# Reading a nanobody interface with a HicA family toxin

Target, a bacterial HicA family toxin from a type II toxin-antitoxin system: MKAADVITSLEGAGWVEVRQAGSHKQFKHPTNPNVVTVPVHGSRDLPIGTLKSIERKSGLTLRP

Starting nanobody (VHH): DVQLVESGGGLVQPGGSLRLSCAASGFIDDKYNMGWFRQAPGKEREFIGAIVLSNGRTYYAVSEKGRFTISRDNSKNTLYLQMNSLRPEDTAVYYCAAYRKVRVDGRNYLQLYWGQGTLVTVSS

Predicted structure:
Amino acid sequence: MKAADVITSLEGAGWVEVRQAGSHKQFKHPTNPNVVTVPVHGSRDLPIGTLKSIERKSGLTLRP
Amino acid sequence: DVQLVESGGGLVQPGGSLRLSCAASGFIDDKYNMGWFRQAPGKEREFIGAIVLSNGRTYYAVSEKGRFTISRDNSKNTLYLQMNSLRPEDTAVYYCAAYRKVRVDGRNYLQLYWGQGTLVTVSS
């Protein structure tokens, strides 16, 4: 799953990018206290461990 | 200005089903997402799911595990939440929200509107 697809899913669920540090984008949500970080390295798929961390922190179903 | 009015809450037995409605009025274009949140007594308001108005794509919190379905009326600005297999821990005030990302002075923030909420009680 690519970073762009993850970002689209996060934004659809109310997450907003609040800062970018190099190739990493940080997202906050109005009711979820976690900070979600998405590494953006071109069009490469995110590592599975990174994707699992994003799912855990965001509470979203990103993988079918 | 956007106004949201939820309805359809009430008392339901465990295992039951309920459909909530959210009537939206005012100016909502397809740059908005609409979503459902809930707040149980003594807890923070939590995300349930949302629909992106521009393309109809839906997103759900993992905790719902397919029990809840979001849909909208194609002819009206009405959002629905179909809740199945209800449990006592689903007891909460359910809120509709409409929101979009806005960029002001190089910063992103969320323009967010809430409804007044509708109470769902799941009890024997």

The site on the target covers the end of a helix (Thr8 to Ala13), the turn and strand that follow (Gly14 to Val18), and two loops (His29 to Thr31, Gly59 to Thr61). The nanobody meets it with all three CDRs and part of its framework. Numbering is sequential along each chain and follows no antibody scheme.

All structures and binding outcomes here are computed rather than measured. Each variant is compared with the parent sequence, meaning the best design so far.

## CDR1 and CDR3 around target Gly12 and Val16

The first variant combines Asn33→Ser and Leu110→Phe. Binder Asn33 hydrogen-bonds to the backbone of target Glu11 and rests against Gly12, while binder Leu110 lies against target Val16 and Pro30. This variant is predicted to perform worse than the parent sequence. It yields no reliable model of the complex, and I can't separate the two mutations' effects.

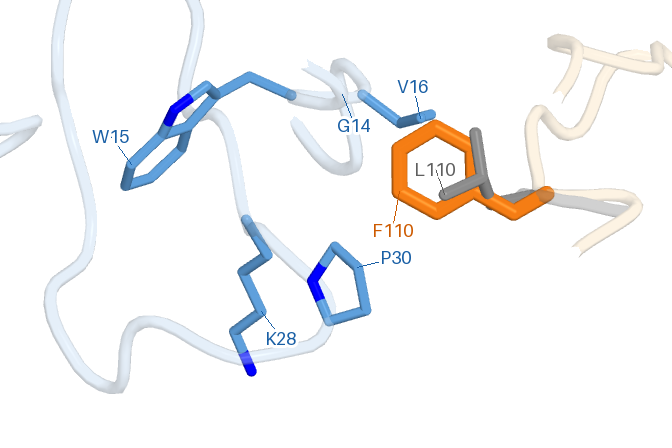
Leu110→Phe near target Val16 and Pro30, with the old side chain gray, the new one orange and target residues blue. Dashes in these pictures mark polar contacts in a single prediction; the description keeps to bonds found in a majority of the models.

Tyr109→Val changes a CDR3 residue that only grazes target Val16. The model suggests that affinity stays about where it was. Valine grazes the same residue, so the ring seems dispensable. Binder Val52 loses contact with target Gly12, at no apparent cost.

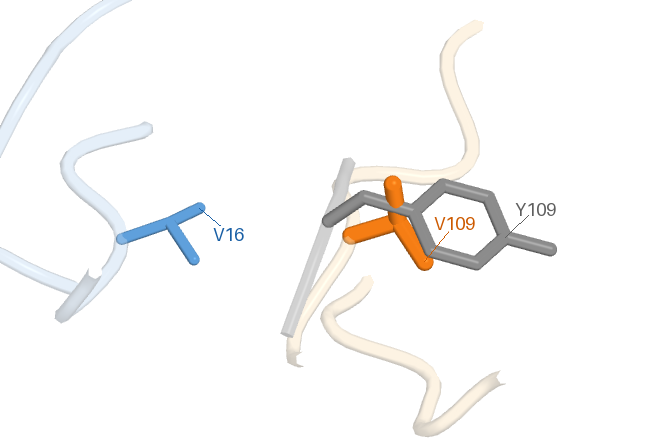
Tyr109→Val beside target Val16.

Tyr109→Arg puts a positive charge at that same marginal contact with target Val16. With arginine in place, the binder appears to match the parent sequence in predicted binding. The contact stays faint, probably too faint for charge to matter, and the parent keeps its tyrosine.

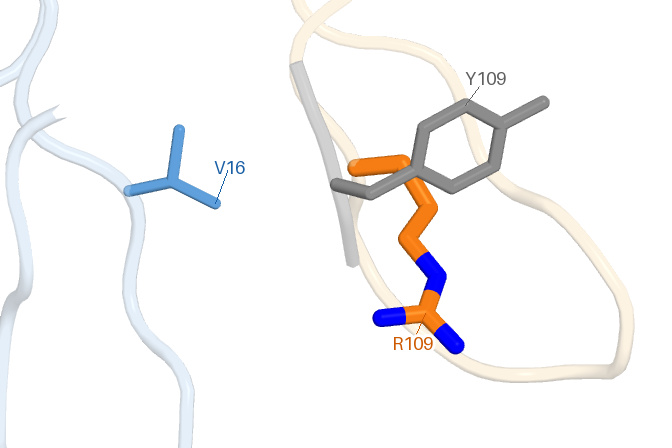
Tyr109→Arg beside target Val16.

## CDR2 and CDR3 along the target helix

Tyr59→Phe removes the hydroxyl from a CDR2 ring lying against target Ser9 and Gly12. The way I read the prediction, this is a non-event for binding. Phenylalanine keeps both contacts, suggesting that the ring is enough in this background. The mutation is not carried forward.

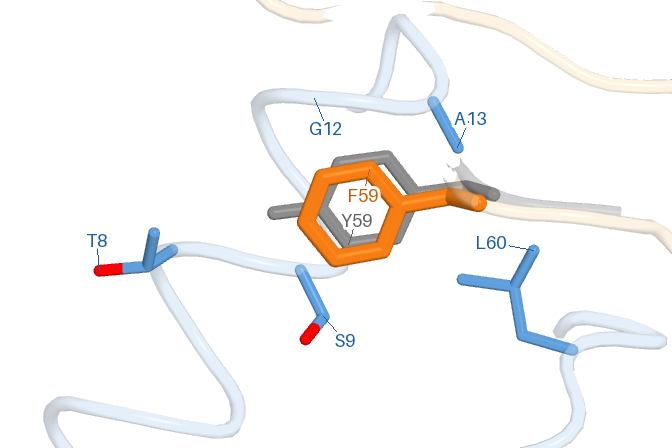
Tyr59→Phe with target Thr8, Ser9, Gly12, Ala13 and Leu60.

Arg57→Gln comes paired with Tyr99→Ser. Binder Arg57 just brushes target Ser9, whereas binder Tyr99 hydrogen-bonds to the backbone of target Gly12 and covers Ala13 and Gly14. Versus the parent sequence, the pair is predicted to bind worse. No dependable pose emerges. I suspect the missing ring, though neither mutation is tested alone.

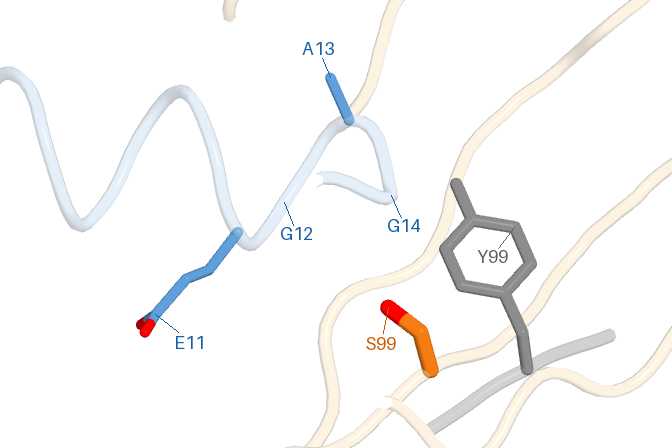
Tyr99→Ser beside target Glu11 to Gly14.

Arg57→Asn shortens and neutralizes the CDR2 side chain that brushes target Ser9. Against the target, this variant is predicted to perform better than the parent sequence, and it becomes the new parent. Asparagine makes no consistent contact with the target, so the contacts don't explain the gain.

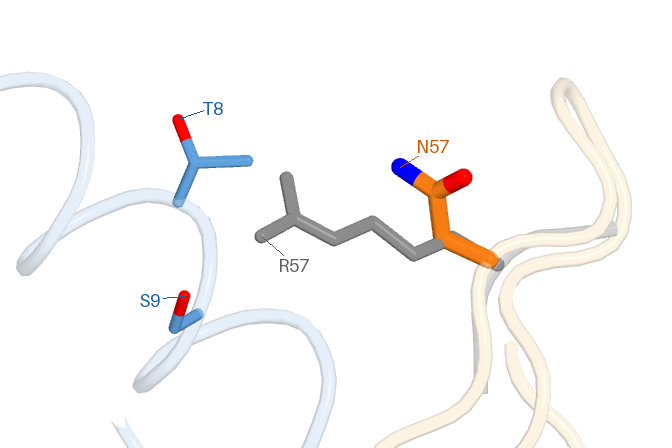
Arg57→Asn near target Thr8 and Ser9.

Ala50→Lys puts a long, charged side chain where a CDR2 methyl group just reaches target Gly12. The model suggests that affinity ends up lower than before. The lysine lies against target Glu11, forms a salt bridge with it and hydrogen-bonds to the backbone of target Trp15, but the nanobody docks differently. Lysine probably doesn't fit the original arrangement, and attractive new contacts need not repay that loss.

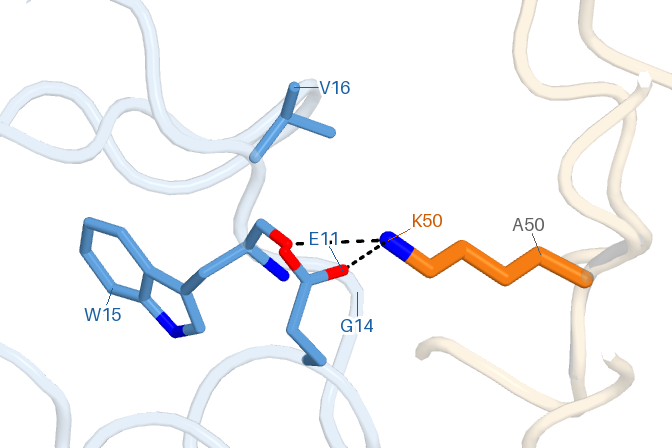
Ala50→Lys with target Glu11, Gly14, Trp15 and Val16, the old binder overlaid on the new pose.

## CDR3 along the target strand and Pro30 loop

Tyr109→Phe takes the hydroxyl off the ring that skims target Val16. With it in place, the binder appears to equal the parent sequence in predicted affinity, and the parent stays unchanged. Phenylalanine makes the same faint contact as valine and arginine, which fits a tolerant position at the rim.

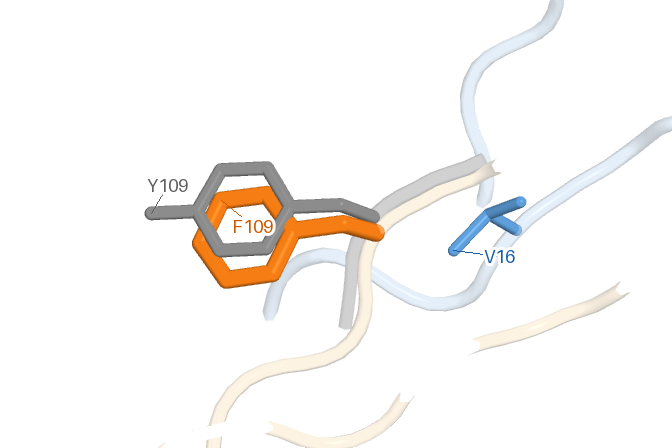
Tyr109→Phe beside target Val16.

Ile28→Leu and Leu112→Met arrive together. Binder Ile28, in CDR1, has no regular contact with the target, and binder Leu112, in CDR3, rests on target Pro30. As I see it, the pair is a large predicted gain for binding, and both mutations join the parent sequence.

Leu28 still makes no regular contact, and Met112 still meets target Pro30. Binder Asn33, however, trades its packing against target Gly12 for a hydrogen bond to that residue's backbone. Flexible methionine may seat better on the proline ring, or leucine may adjust CDR1, but neither can take the credit alone.

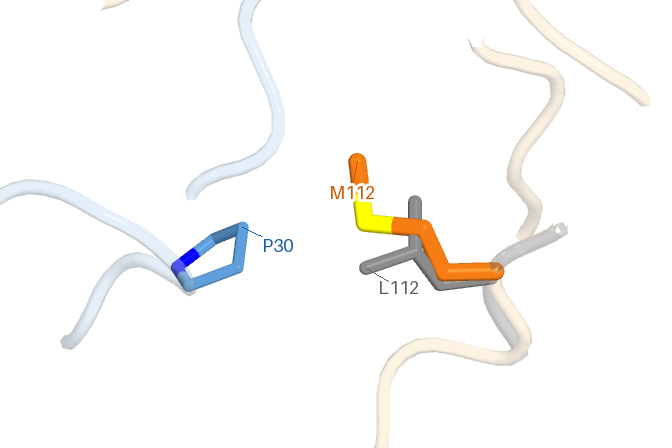
Leu112→Met against target Pro30.

Asn108→Tyr replaces a CDR3 residue that, in the current parent, touches target Val16 and hydrogen-bonds to the backbone of target Glu17. Versus the parent sequence, it is predicted to bind far worse. Tyrosine only skims those residues, and binder Lys101 loses its contact with target Val16. A compact amide probably reaches the strand's backbone in a way that a long ring cannot.

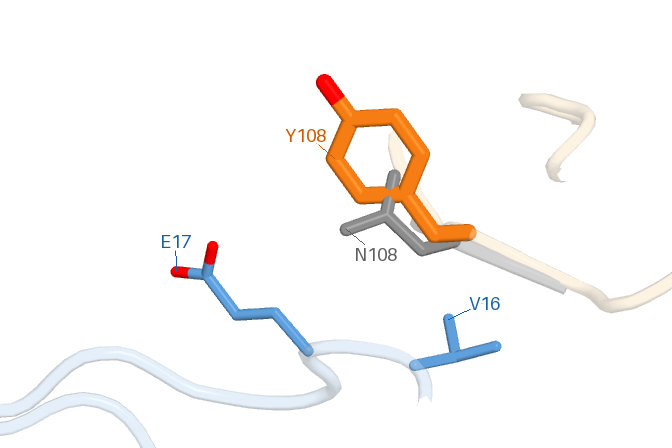
Asn108→Tyr beside target Val16 and Glu17.

## The helix face around target Glu11 and Gly12

Ala50→Gly removes the methyl group that now lightly touches target Gly12 and Ala13. This variant is predicted to perform far worse than the parent sequence. Glycine only grazes target Gly12, and losses appear elsewhere: the hydrogen bond from binder Asn33 to target Gly12, a backbone hydrogen bond from binder Tyr60 to target Thr61, and binder Trp114's contact with target Thr31. Given the lysine result, I infer that alanine is a well-sized spacer, and glycine may also loosen the backbone.

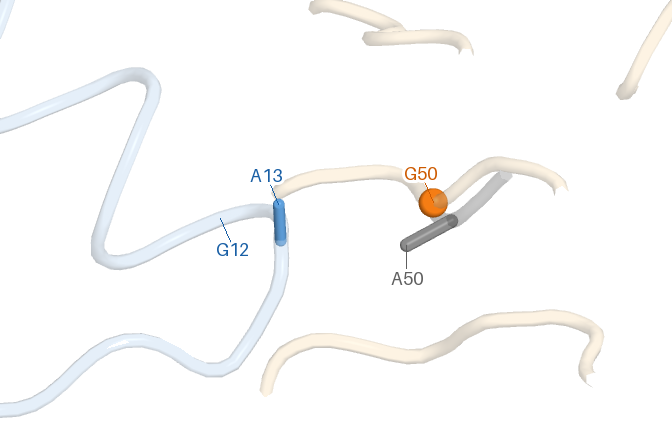
Ala50→Gly near target Gly12 and Ala13.

Asn33→His changes the CDR1 amide that hydrogen-bonds to the backbone of target Glu11 and Gly12. The model suggests that this leaves affinity far lower than before. The pose shifts, with histidine lying against target Asp5, Thr8 and Ser9. Binder Tyr99 and Lys101 gain helix contacts, but binder Phe37 leaves target His29 and Thr31, and binder Arg45 loses a backbone hydrogen bond to that threonine. The bulkier ring likely can't reproduce asparagine's geometry at the helix end.

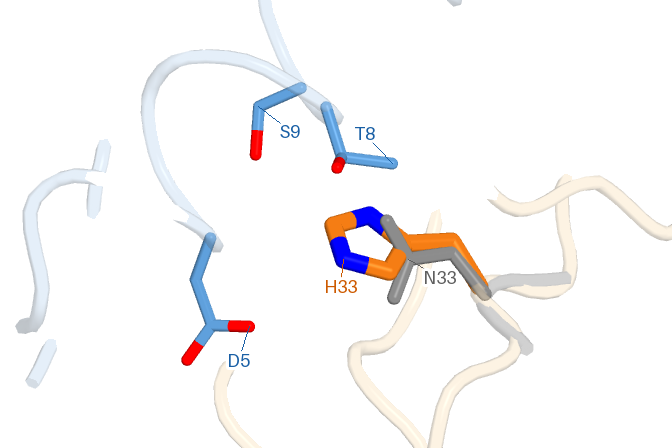
Asn33→His with target Asp5, Thr8 and Ser9, the old binder overlaid on the new pose.

Lys101→Leu is combined with Tyr109→Trp. Binder Lys101 forms a salt bridge with target Glu11 and leans on target Val16, which binder Tyr109 hardly reaches. With both mutations in place, the binder appears to fall far short of the parent sequence in predicted binding. Leucine keeps the valine contact but loses the salt bridge, and tryptophan stays marginal. Since position 109 has been tolerant, I suspect the lost charge, though tryptophan's bulk could contribute.

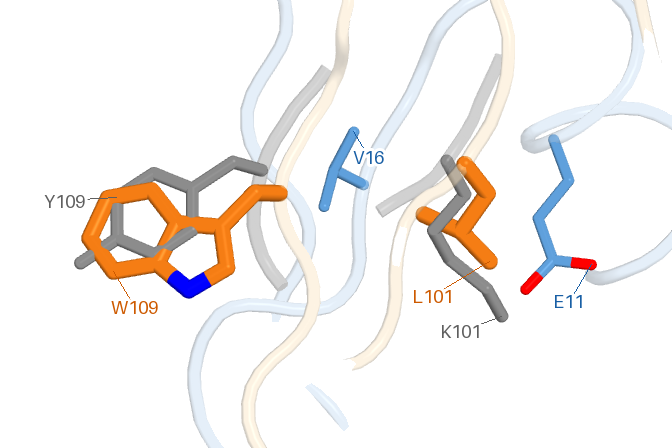
Lys101→Leu and Tyr109→Trp with target Glu11 and Val16.

Tyr59→Phe comes up again in the updated parent, where the ring still lies against target Ser9 and Gly12. The way I read this prediction, it is a loss for binding. Phenylalanine keeps both contacts and adds target Thr8, so the contacts offer no clear reason. A mutation that looks neutral in one background need not stay neutral in another.

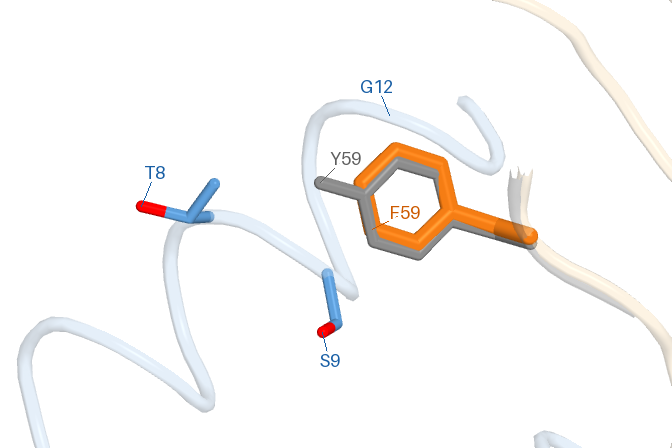
Tyr59→Phe against target Thr8, Ser9 and Gly12.

## Target Pro30 and the turn at Gly14

Met112→Trp enlarges the CDR3 side chain resting on target Pro30. Versus the parent sequence, it is expected to bind far worse. Tryptophan touches both Pro30 and Gly14 on the target, but binder Leu110 comes off that proline, binder Lys101 comes off target Val16, and binder Arg45 loses its backbone hydrogen bond to target Thr31. The rigid indole probably crowds a space that accommodates leucine or methionine.

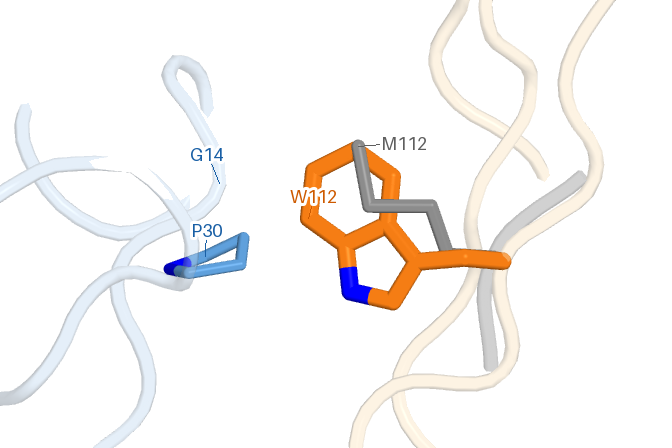
Met112→Trp with target Gly14 and Pro30.

Asn33→Thr and Lys101→Val together alter the residue that hydrogen-bonds to the target backbone at Glu11 and Gly12 and the one that pairs with target Glu11 and touches Val16. Against the target, this variant is predicted to perform far worse than the parent sequence. The model settles on no trustworthy arrangement. Short, branched side chains plausibly give up both polar anchors, but their shares of the loss are unknown.

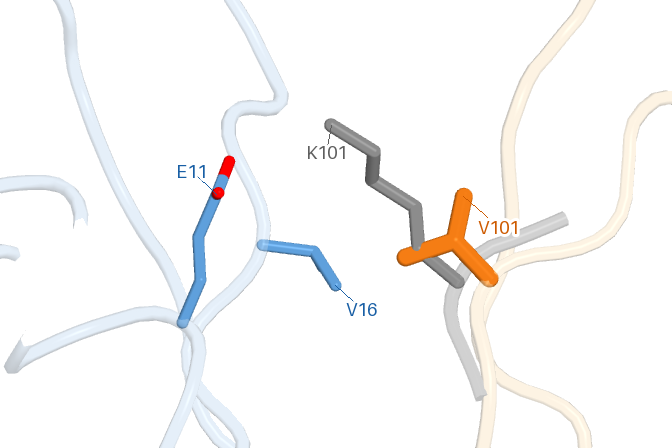
Lys101→Val near target Glu11 and Val16, the variant overlaid on the earlier design's pose.

Tyr99→Phe removes the hydroxyl from the CDR3 residue that hydrogen-bonds to the backbone of target Gly12 and covers Ala13 and Gly14. The model suggests that affinity is higher than before, and the mutation is carried forward. Phenylalanine lies against all three residues, although that hydrogen bond is gone, as is the one between binder Arg45's backbone and target Thr31. A buried hydroxyl has to shed its water, and its bond here may not repay that cost.

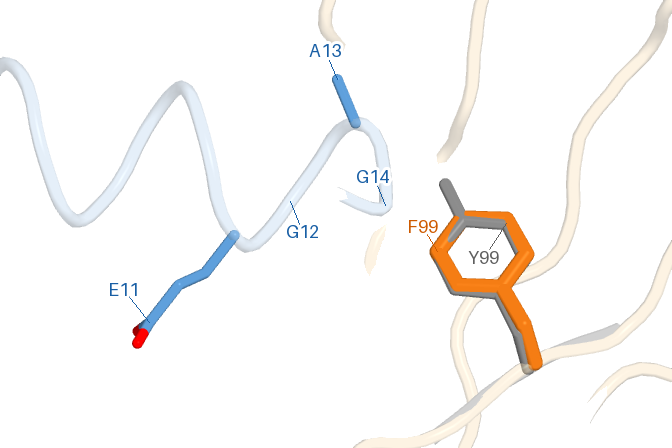
Tyr99→Phe beside target Glu11 to Gly14.

Phe99→Leu swaps the ring covering target Gly12, Ala13 and Gly14 for a smaller, branched side chain. With leucine in place, the binder appears to trail the parent sequence by a wide margin in predicted binding. There is no reliable pose to inspect. My inference is that hydrophobicity alone isn't enough, and that this glycine-rich patch suits a flat ring.

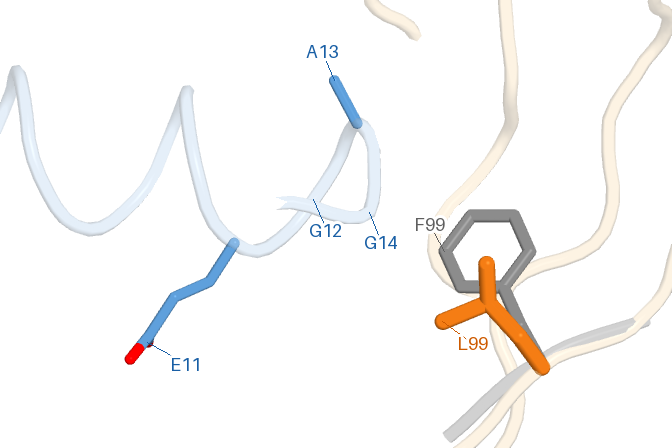
Phe99→Leu near target Glu11 to Gly14, the variant overlaid on the earlier design's pose.

## The whole interface

The best design carries Ile28→Leu, Arg57→Asn, Tyr99→Phe and Leu112→Met. It is predicted to bind far better than the starting nanobody, and its interface is modelled with confidence.

Final sequence: DVQLVESGGGLVQPGGSLRLSCAASGFLDDKYNMGWFRQAPGKEREFIGAIVLSNGNTYYAVSEKGRFTISRDNSKNTLYLQMNSLRPEDTAVYYCAAFRKVRVDGRNYLQMYWGQGTLVTVSS

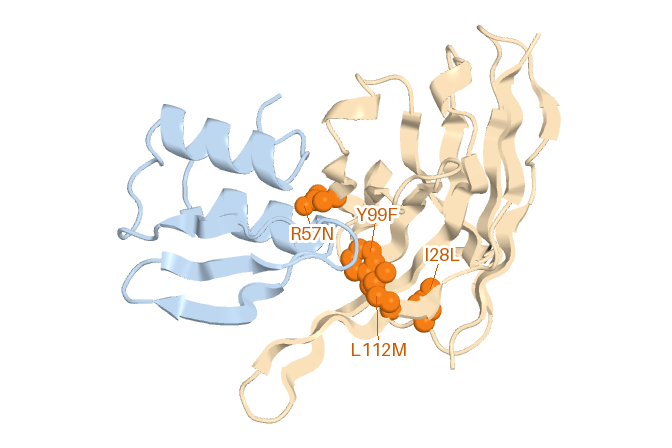
The final complex, with the target pale blue, the binder pale orange and side chains that differ from the start as orange spheres.

Around the target's helix end, the predictions favor a binder with asparagine at 33 to hydrogen-bond to backbone, alanine at 50 as a small spacer, phenylalanine at 99 to cover the turn, and probably lysine at 101 to pair with target Glu11. Along the strand and neighboring loop, they favor asparagine at 108 for the backbone of target Glu17 and a flexible, medium-sized hydrophobic residue at 112 for target Pro30. Methionine serves there, though its gain is only seen together with binder Leu28.

Binder Tyr59 is worth keeping, asparagine is preferred to arginine at 57, and position 109 tolerates varied chemistry. Binder Leu110 and framework residues Phe37, Arg45, Phe47, Tyr60, Val62 and Trp114 complete the modelled interface, but none is tested individually. The predictions argue against bulky rings at 33, 108 and 112, lysine or glycine at 50, and losing the ring at 99 or, less certainly, the charge at 101.